# Minibinder variants against a Paenibacillus Knr4/Smi1-like protein

The target was a Knr4/Smi1-like domain-containing protein from Paenibacillus.

Target sequence: MSKLITASLEALKKVIYNNKNFSIQRNLGFQLTCRFSFSKPVLLKEIKDFEAETELKLPEDYKFFLSLHNGMELYKDVEESAPHWHIFGVDEILDALEKFPTPEHVYVIAKFSETLICVNSDYVKQGRKDYLFDQSIYTSARDNGEPLNLSFELWLDRLLVSQGDQFWLWNGITPENLNKYFP

Starting minibinder: SVKKALYKLMEQLAEIVEKLHRNRKKEGINKAAEELKAVINDLRAVVEEHFPGVSWDFDLYLDKADKMKTVEESIQVLDEVDKFIQFLVFLS

Co-folded model of the target and the binder:
């Protein structure tokens, strides 16, 4: 049982229940009206079948999340003018294995535009808590993404605190990265 | 808005990548090329209207789209277009 996931989701749900037209502020004072969607809990059989068929291991904090919601959508712009976060349920993780070629030990659990949040299954099997990294839909299966050095529950809490911003990228922009955007 | 238009184009590129992974044969590459050219032409219109100081070789990329032969080449071209759009989003 993850006390952090419970606290993070309860705080979010309290705010959105009190504000039917939830709004967040973006750069330059731009206000975005958002919707949220929370899927029904996963069945334990679905988790067991996933791990047996794929030989990938889901992290224990992520399994707890799935026991509350088998996926969710966060900060979905009602005007559909901007991308939003999609946190995957088990079936969506399976689908993503076909859509986004990843190394054999890697799977995708969330997506925002071209950004994929991935799990290193070998790290999870070793009991490591720093199993997340980001990747791009444009990254070849041979390339590793950038380590986040976070577990899902820590990542989710920070994501919600930042209201869906890609908080890990704020320190990652360099002259070298900038050159990748200006060829 | 300009940002809305740019994000829509980036989403279209993402959809092309997803379709291409599902159909990795010549047929899928040809369809990706046609869809990419449509994105490049729409992108040209956005740049001409909203970014008059920015120059980019749209004709080169239309030609690259016509010459894509493998899935890996196709993803590279799509990535390059996506990176230019991200630059425009950063400017906007």
């Amino acid at each position: 049982m993850s006390k952090l996931i419970t606290a993070s989701l309860e705080a979010l749900k309290k705010v959105i229940y009190n504000n039917k037209n939830f709004s967040i502020q973006r750069n330059l004072g731009f206000q975005l009206t958002c919707r949220f969607s929370f899927s029904k809990p996963v069945l334990l059989k679905e988790i067991k079948d996933f791990e047996a068929e794929t030989e990938l291991k889901l992290p224990e904090d992520y399994k707890f999340f799935l026991s509350l919601h088998n996926g969710m959508e966060l900060y979905k712009d009602v005007e559909e003018s901007a991308p939003h976060w999609h946190i995957f349920g088990v079936d969506e993780i399976l689908d993503a294995l076909e859509k986004f070629p990843t190394p054999e030990h890697v799977y995708v659990i969330a997506k925002f535009s071209e950004t994929l949040i991935c799990v290193n299954s070998d790290y999870v099997k070793q009991g490591r808590k720093d199993y997340l990294f980001d990747q791009s839909i444009y990254t070849s299966a041979r390339d590793n993404g950038e380590p986040l050095n976070l577990s899902f529950e820590l990542w989710l809490d920070r994501l919600l605190v930042s209201q869906g911003d890609q908080f890990w990228l704020w320190n990652g922009i360099t002259p070298e990265n900038l050159n990748k955007y200006f060829p | 808005s300009v940002k809305k238009a740019l994000y829509k184009l980036m989403e279209q590129l993402a959809e092309i990548v997803e379709k291409l992974h599902r159909n990795r044969k010549k047929e899928g590459i040809n369809k990706a090329a046609e869809e990419l050219k449509a994105v490049i032409n729409d992108l040209r219109a956005v740049v001409e209207e909203h970014f008059p100081g920015v120059s980019w070789d749209f004709d080169l990329y239309l030609d690259k789209a016509d010459k894509m032969k493998t899935v890996e080449e196709s993803i590279q071209v799509l990535d390059e277009v996506d990176k230019f759009i991200q630059f425009l989003v950063f400017l906007s």

Nothing was measured at the bench: all structures and effects on binding are computed predictions.

## 1. His21→Phe/Asp79→His

The first variant put a nonpolar ring in place of His21 on binder helix 1 and an imidazole in place of Asp79 on helix 4. The starting design had no reliable placement on the target, so neither old residue had assignable contacts.

The pair ranked about level with the start, which remained the parent. The variant's placement was also uncertain, leaving no interface to interpret.

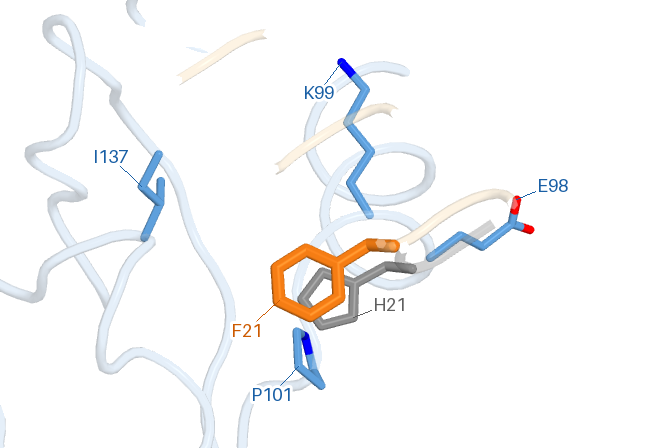
His21→Phe with target Glu98, Lys99, Pro101 and Ile137; close-ups show the old side chain in gray, the new one in orange and target residues in blue. Throughout, dashed lines are the polar contacts of just the one model drawn; the text goes by what most predictions agree on, which may be fewer bonds.

## 2. His21→Asp/Phe87→Tyr

These edits added a negative charge to helix 1 and a hydroxyl to an aromatic ring on helix 4. What His21 and Phe87 touched in the parent was unknown.

The calculation disfavored the variant, and it was dropped. Without a dependable binding mode, the decline could not be traced to either edit.

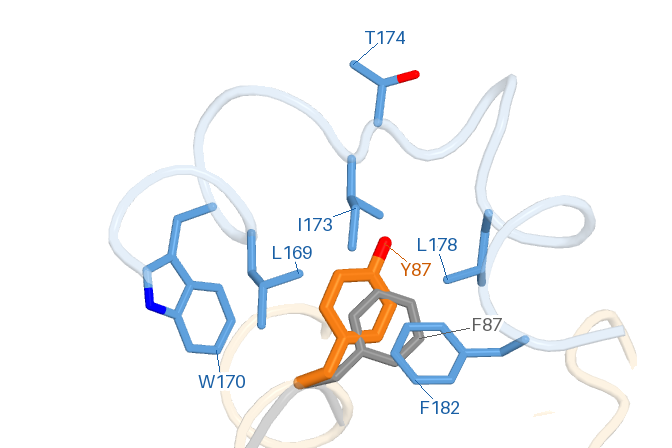
Phe87→Tyr, with the parent overlaid on the variant's pose, near target Leu169, Trp170, Ile173 and Phe182.

## 3. Lys4→Gln/His21→Gln

Neutral, polar glutamine replaced two helix 1 residues, removing a positive charge near the binder's N-terminus and the ring at position 21. Neither had a defined partner on the target.

This variant came out behind the parent in the prediction and was not kept. Glutamine generally suits a helix, but the complex remained unresolved and offered no explanation.

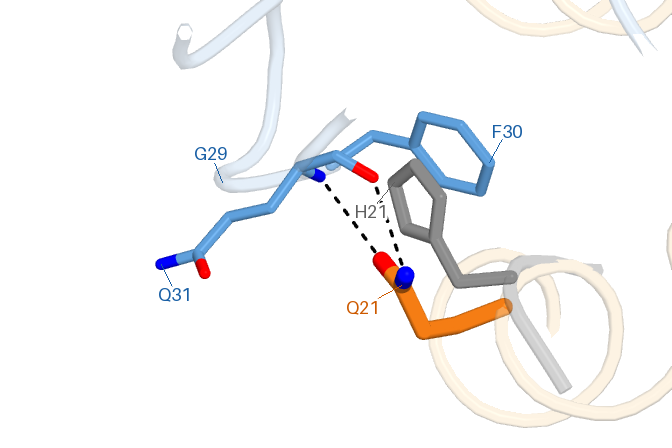
His21→Gln, with the parent overlaid on the variant's pose, near target Gly29, Phe30 and Gln31.

## 4. Arg22→Trp/Leu78→Tyr

Large aromatic side chains replaced Arg22 on helix 1 and Leu78 on helix 4, whose contacts were likewise undetermined.

The result ranked worse, so the start stayed as parent. Aromatic rings can bury much surface when they meet a matching site, but no trustworthy fit emerged here.

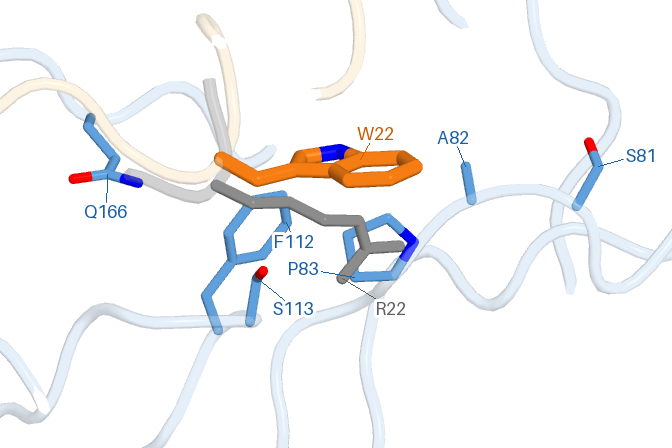
Arg22→Trp, with the parent overlaid on the variant's pose, near target Ser81, Pro83, Phe112 and Gln166.

## 5. Asp79→Leu/Asp82→Gly

Two acids about a turn apart on helix 4, both without assignable contacts, were exchanged for a hydrophobic leucine and a glycine.

The variant was disfavored and set aside, its position on the target still unclear. Glycine can loosen a helix, but that possible cost could not be separated from the effect of the leucine or the lost charges.

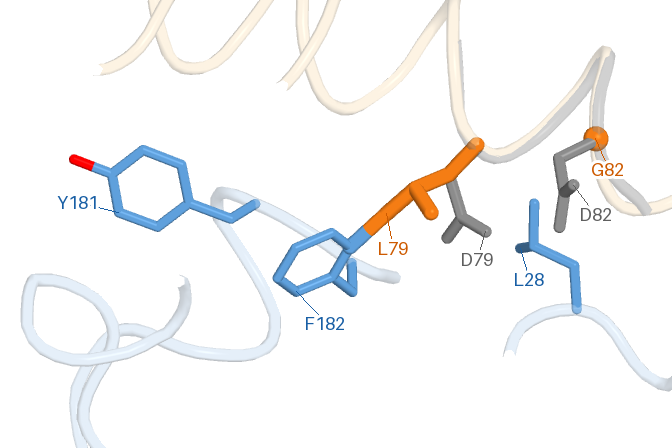
Asp79→Leu/Asp82→Gly, with the parent overlaid on the variant's pose, near target Leu28, Tyr181 and Phe182.

## 6. Asp79→Gly

This single edit removed the side chain of Asp79 on helix 4, which had no established partner in the parent.

It ranked better and became the new parent. The binder now had a well-defined predicted placement, with Gly79 just grazing target Tyr138. Since glycine contributed so little contact, the likely benefit was removal of an obstacle: aspartate may have crowded the tyrosine or been costly to bury beside it. The bulkier histidine and leucine had brought no gain here, consistent with a need for space, although each had come with a second edit.

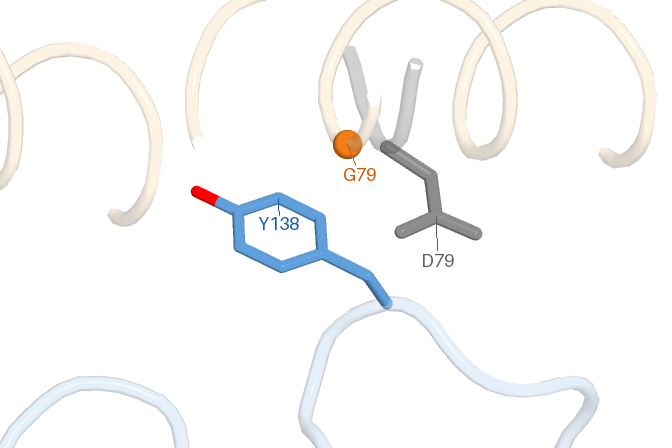
Asp79→Gly beside target Tyr138.

## 7. Asp82→Val/Phe90→Met

Both edits fell on helix 4 of the Gly79 parent. Binder Asp82 lay against target Tyr138 and close to the like charge of target Glu114, while Phe90 made no consistent contact.

The variant came out far behind and was discarded. It no longer settled reliably on the target. Removing an acid near another acid might have relieved repulsion, but β-branched valine is a mediocre helix former and may have fitted poorly against Tyr138. A contribution from Met90 could not be excluded.

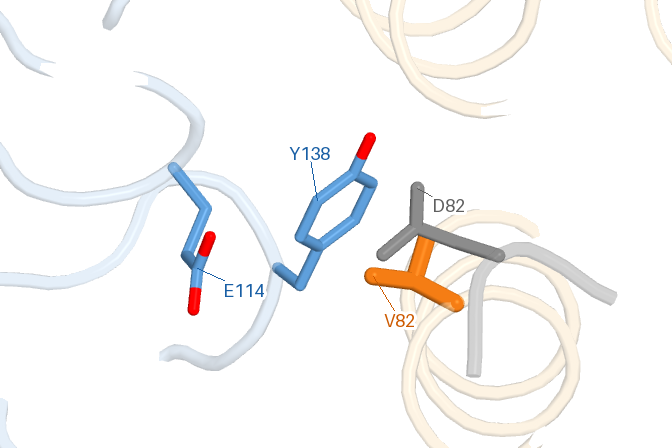
Asp82→Val with target Glu114 and Tyr138.

## 8. Met10→Asn

A short amide replaced Met10 on helix 1, which had only brushed target Ser113 and Tyr138.

The ranking was essentially unchanged, and the parent kept methionine. Asn10 hydrogen-bonded to target Ser113 and binder Tyr7 gained contact with target Glu80, but binder Gln86 lost its hydrogen bond to target Glu114. The gains and the loss may have cancelled.

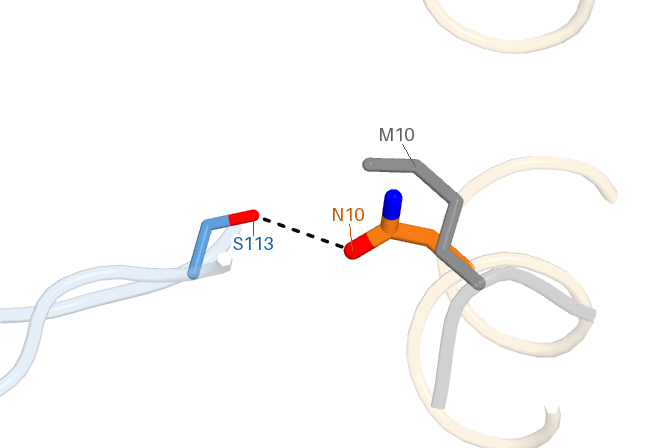
Met10→Asn beside target Ser113.

## 9. Lys3→Arg

Near the start of helix 1, Lys3 rested against target Phe30. Arginine preserved its positive charge while replacing the amine with a flat guanidinium group.

The calculation favored this edit, and it was carried forward with Gly79. Arg3 leaned on the same phenylalanine, so no new partner explained the gain. A plausible reason was that guanidinium offers an aromatic ring a broader surface for stacking and cation–π interaction.

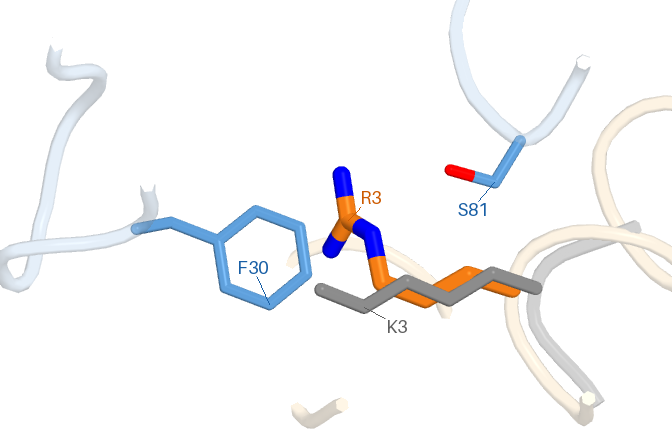
Lys3→Arg with target Phe30 and Ser81.

## 10. His21→Phe

In the Arg3/Gly79 parent, His21 on helix 1 sat against target Lys99 and Pro101. Phenylalanine supplied a somewhat larger ring without polar atoms.

This variant ranked far worse, and histidine stayed. Phe21 still touched Pro101 but no longer Lys99, suggesting that the ring suited the nonpolar proline but not the rest of the site. The edit had also been part of the neutral variant 1, where the parent perhaps had no settled interface to lose.

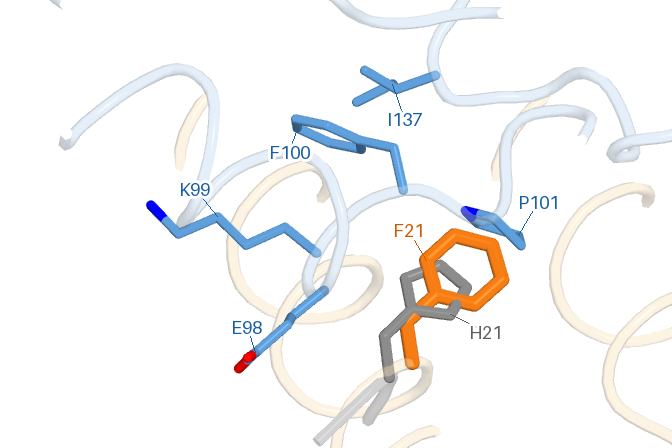
His21→Phe with target Glu98, Lys99, Phe100, Pro101 and Ile137.

## 11. Met10→Lys/Ala14→His

These edits placed a positive charge and an imidazole on successive turns of helix 1. Both old residues made only glancing contact, Met10 with target Ser113 and Tyr138, and Ala14 with target Ile137 and Tyr138.

The pair came out ahead in the prediction and joined the parent. Lys10 formed a salt bridge with target Glu114, and His14 nestled against target Ser113, Glu114, Ile137 and Tyr138. Binder Asp82 also gained a hydrogen bond to Tyr138, while binder Gln86 lost its bond to Glu114. Charge pairing and fuller packing could both have helped; neither edit was tested alone.

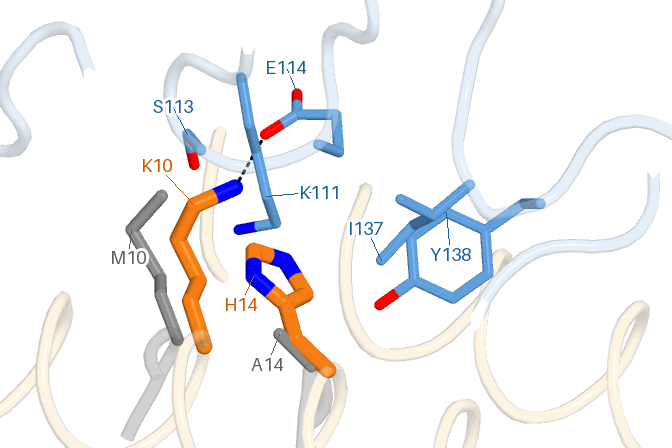
Met10→Lys/Ala14→His with target Lys111, Ser113, Glu114, Ile137 and Tyr138.

## 12. Asp82→Glu

This edit lengthened the helix 4 acid by one methylene. Asp82 had been touching and hydrogen-bonding to target Tyr138, with target Glu114 nearby.

The variant roughly tied with the parent and was not adopted. Glu82 preserved both interactions with the tyrosine and remained close to the like charge, while binder Lys10 gained a hydrogen bond to target Ser113. The two acids apparently did much the same job.

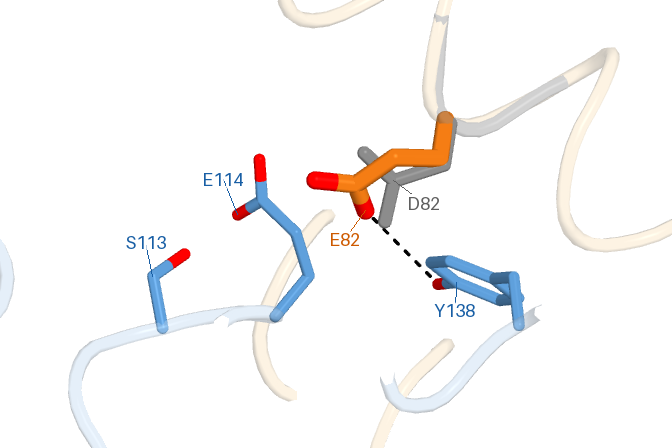
Asp82→Glu with target Ser113, Glu114 and Tyr138.

## 13. Ile75→Leu

Ile75 on helix 4 lay against target Tyr138. Leucine kept its size and hydrophobicity but moved the branch point away from the backbone.

The calculation showed no real preference, so the parent was retained. Leu75 still met the tyrosine. Elsewhere, binder His14 lost contact with target Tyr138, binder His21 with target Lys99, and binder Arg22 lost its salt bridge to target Asp95. The contacts did not explain why these losses cost so little.

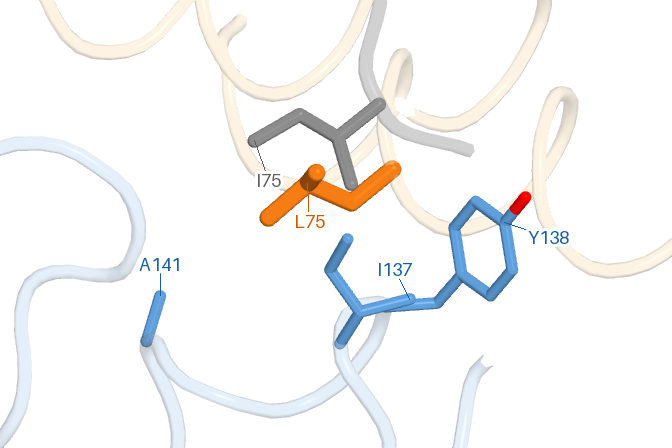
Ile75→Leu with target Ile137, Tyr138 and Ala141.

## 14. His21→Gln

A flexible amide replaced the helix 1 imidazole that rested on target Lys99 and Pro101.

The edit was strongly disfavored and was not kept. The binder lost its well-defined placement, so no new contacts could be read. Polarity alone was apparently insufficient at this position; glutamine's reach and flexibility may have put its amide in an unsuitable spot.

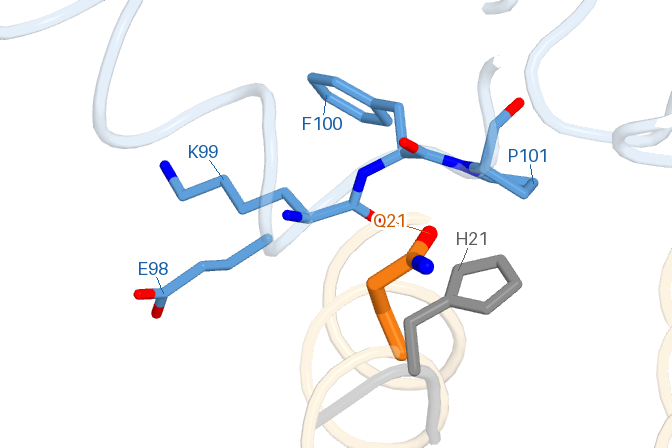
His21→Gln, with the variant overlaid on the parent's pose, near target Glu98, Lys99, Phe100 and Pro101.

## 15. His21→Asn/Ile75→Leu

This variant combined a shorter amide on helix 1 with leucine on helix 4. In the parent, His21 touched target Lys99 and Pro101, and Ile75 touched target Tyr138.

It ranked better, and both edits were carried forward. Asn21 kept both of histidine's contacts and added a hydrogen bond to the backbone of Lys99. Leu75 stayed against Tyr138, while binder His14 lost touch with that ring.

Because Ile75→Leu alone had been neutral on the same parent, the gain probably came from Asn21, at least in the presence of leucine. A backbone partner has little freedom to adjust, which could explain why asparagine fared so differently from glutamine, only one methylene longer.

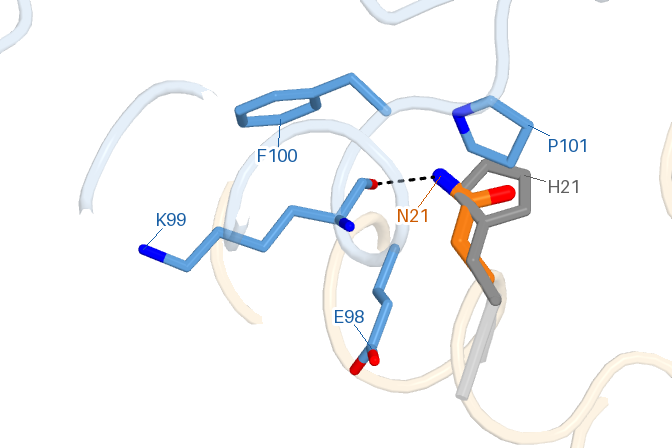
His21→Asn with target Glu98, Lys99, Phe100 and Pro101.

## 16. Asn21→Phe

Phenylalanine replaced Asn21 on helix 1, which contacted target Lys99 and Pro101 and hydrogen-bonded to the lysine's backbone.

The variant came out behind, leaving asparagine in place. Phe21 retained only the Pro101 contact, and neighboring binder Arg22 lost its salt bridge to target Asp95. The ring could not replace the hydrogen bond, and its bulk may have displaced this end of the helix.

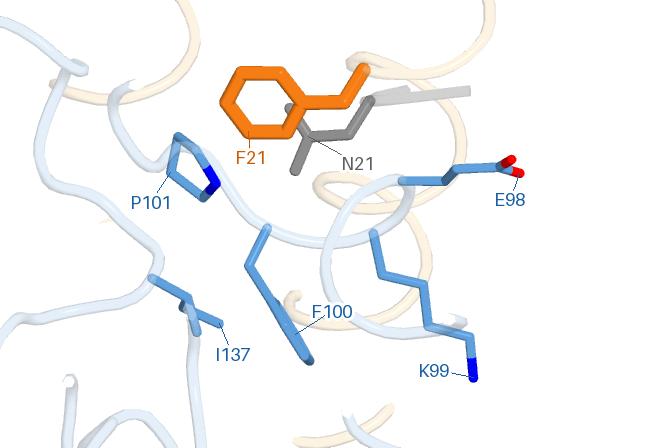
Asn21→Phe with target Glu98, Lys99, Phe100, Pro101 and Ile137.

## Final design and what the predictions favored

Variant 15 was the best overall and ranked far better than the start, with a confidently predicted interface. It carried Lys3→Arg/Met10→Lys/Ala14→His/His21→Asn/Ile75→Leu/Asp79→Gly.

Final sequence: SVRKALYKLKEQLHEIVEKLNRNRKKEGINKAAEELKAVINDLRAVVEEHFPGVSWDFDLYLDKADKMKTVEESLQVLGEVDKFIQFLVFLS

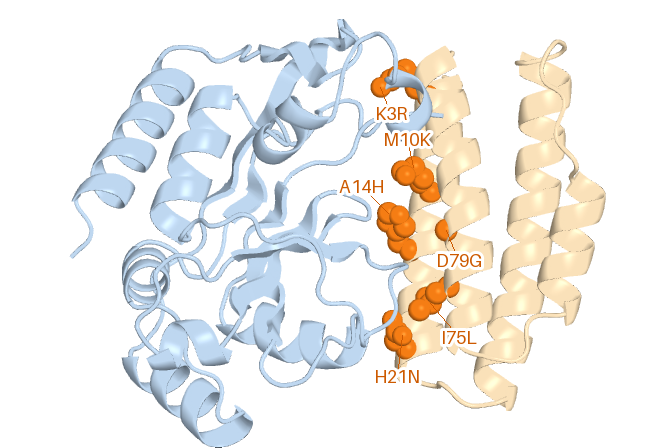
The final complex, with the target in pale blue, the binder in pale orange and side chains that differ from the start as orange spheres.

Binder helices 1 and 4 carried the modelled interface. On helix 1, the predictions favored arginine at position 3 against target Phe30, and lysine at 10 together with histidine at 14, pairing with target Glu114 and packing beside Ser113 and Ile137. At 21 they favored a short, neutral amide able to bond to the backbone of target Lys99.

Several unchanged helix 1 residues also made contact, though none was tested alone. Binder Lys4 touched target Ser81, Tyr7 covered target Glu80 through Pro83, Val17 met target Ile137 and Tyr138, and Glu18 lay on target Lys99 and Phe100. Binder Arg22 formed salt bridges with target Asp95 and Glu98 despite the nearby positive charge of Lys99.

Helix 4 was organized around target Tyr138. The predictions favored glycine at binder position 79, probably to leave room, and accepted either isoleucine or leucine at 75 and either hydrogen-bonding acid at 82. Binder Leu78 also met the tyrosine, while Phe87 and Phe90 reached target Pro183 and Leu28, respectively.

The clearest edits to avoid, by these predictions, were phenylalanine or glutamine at binder position 21 and the combination Asp82→Val/Phe90→Met. Overall, the calculation favored close but uncrowded packing around target Tyr138, flanked by polar side chains matched to their partners in charge and length.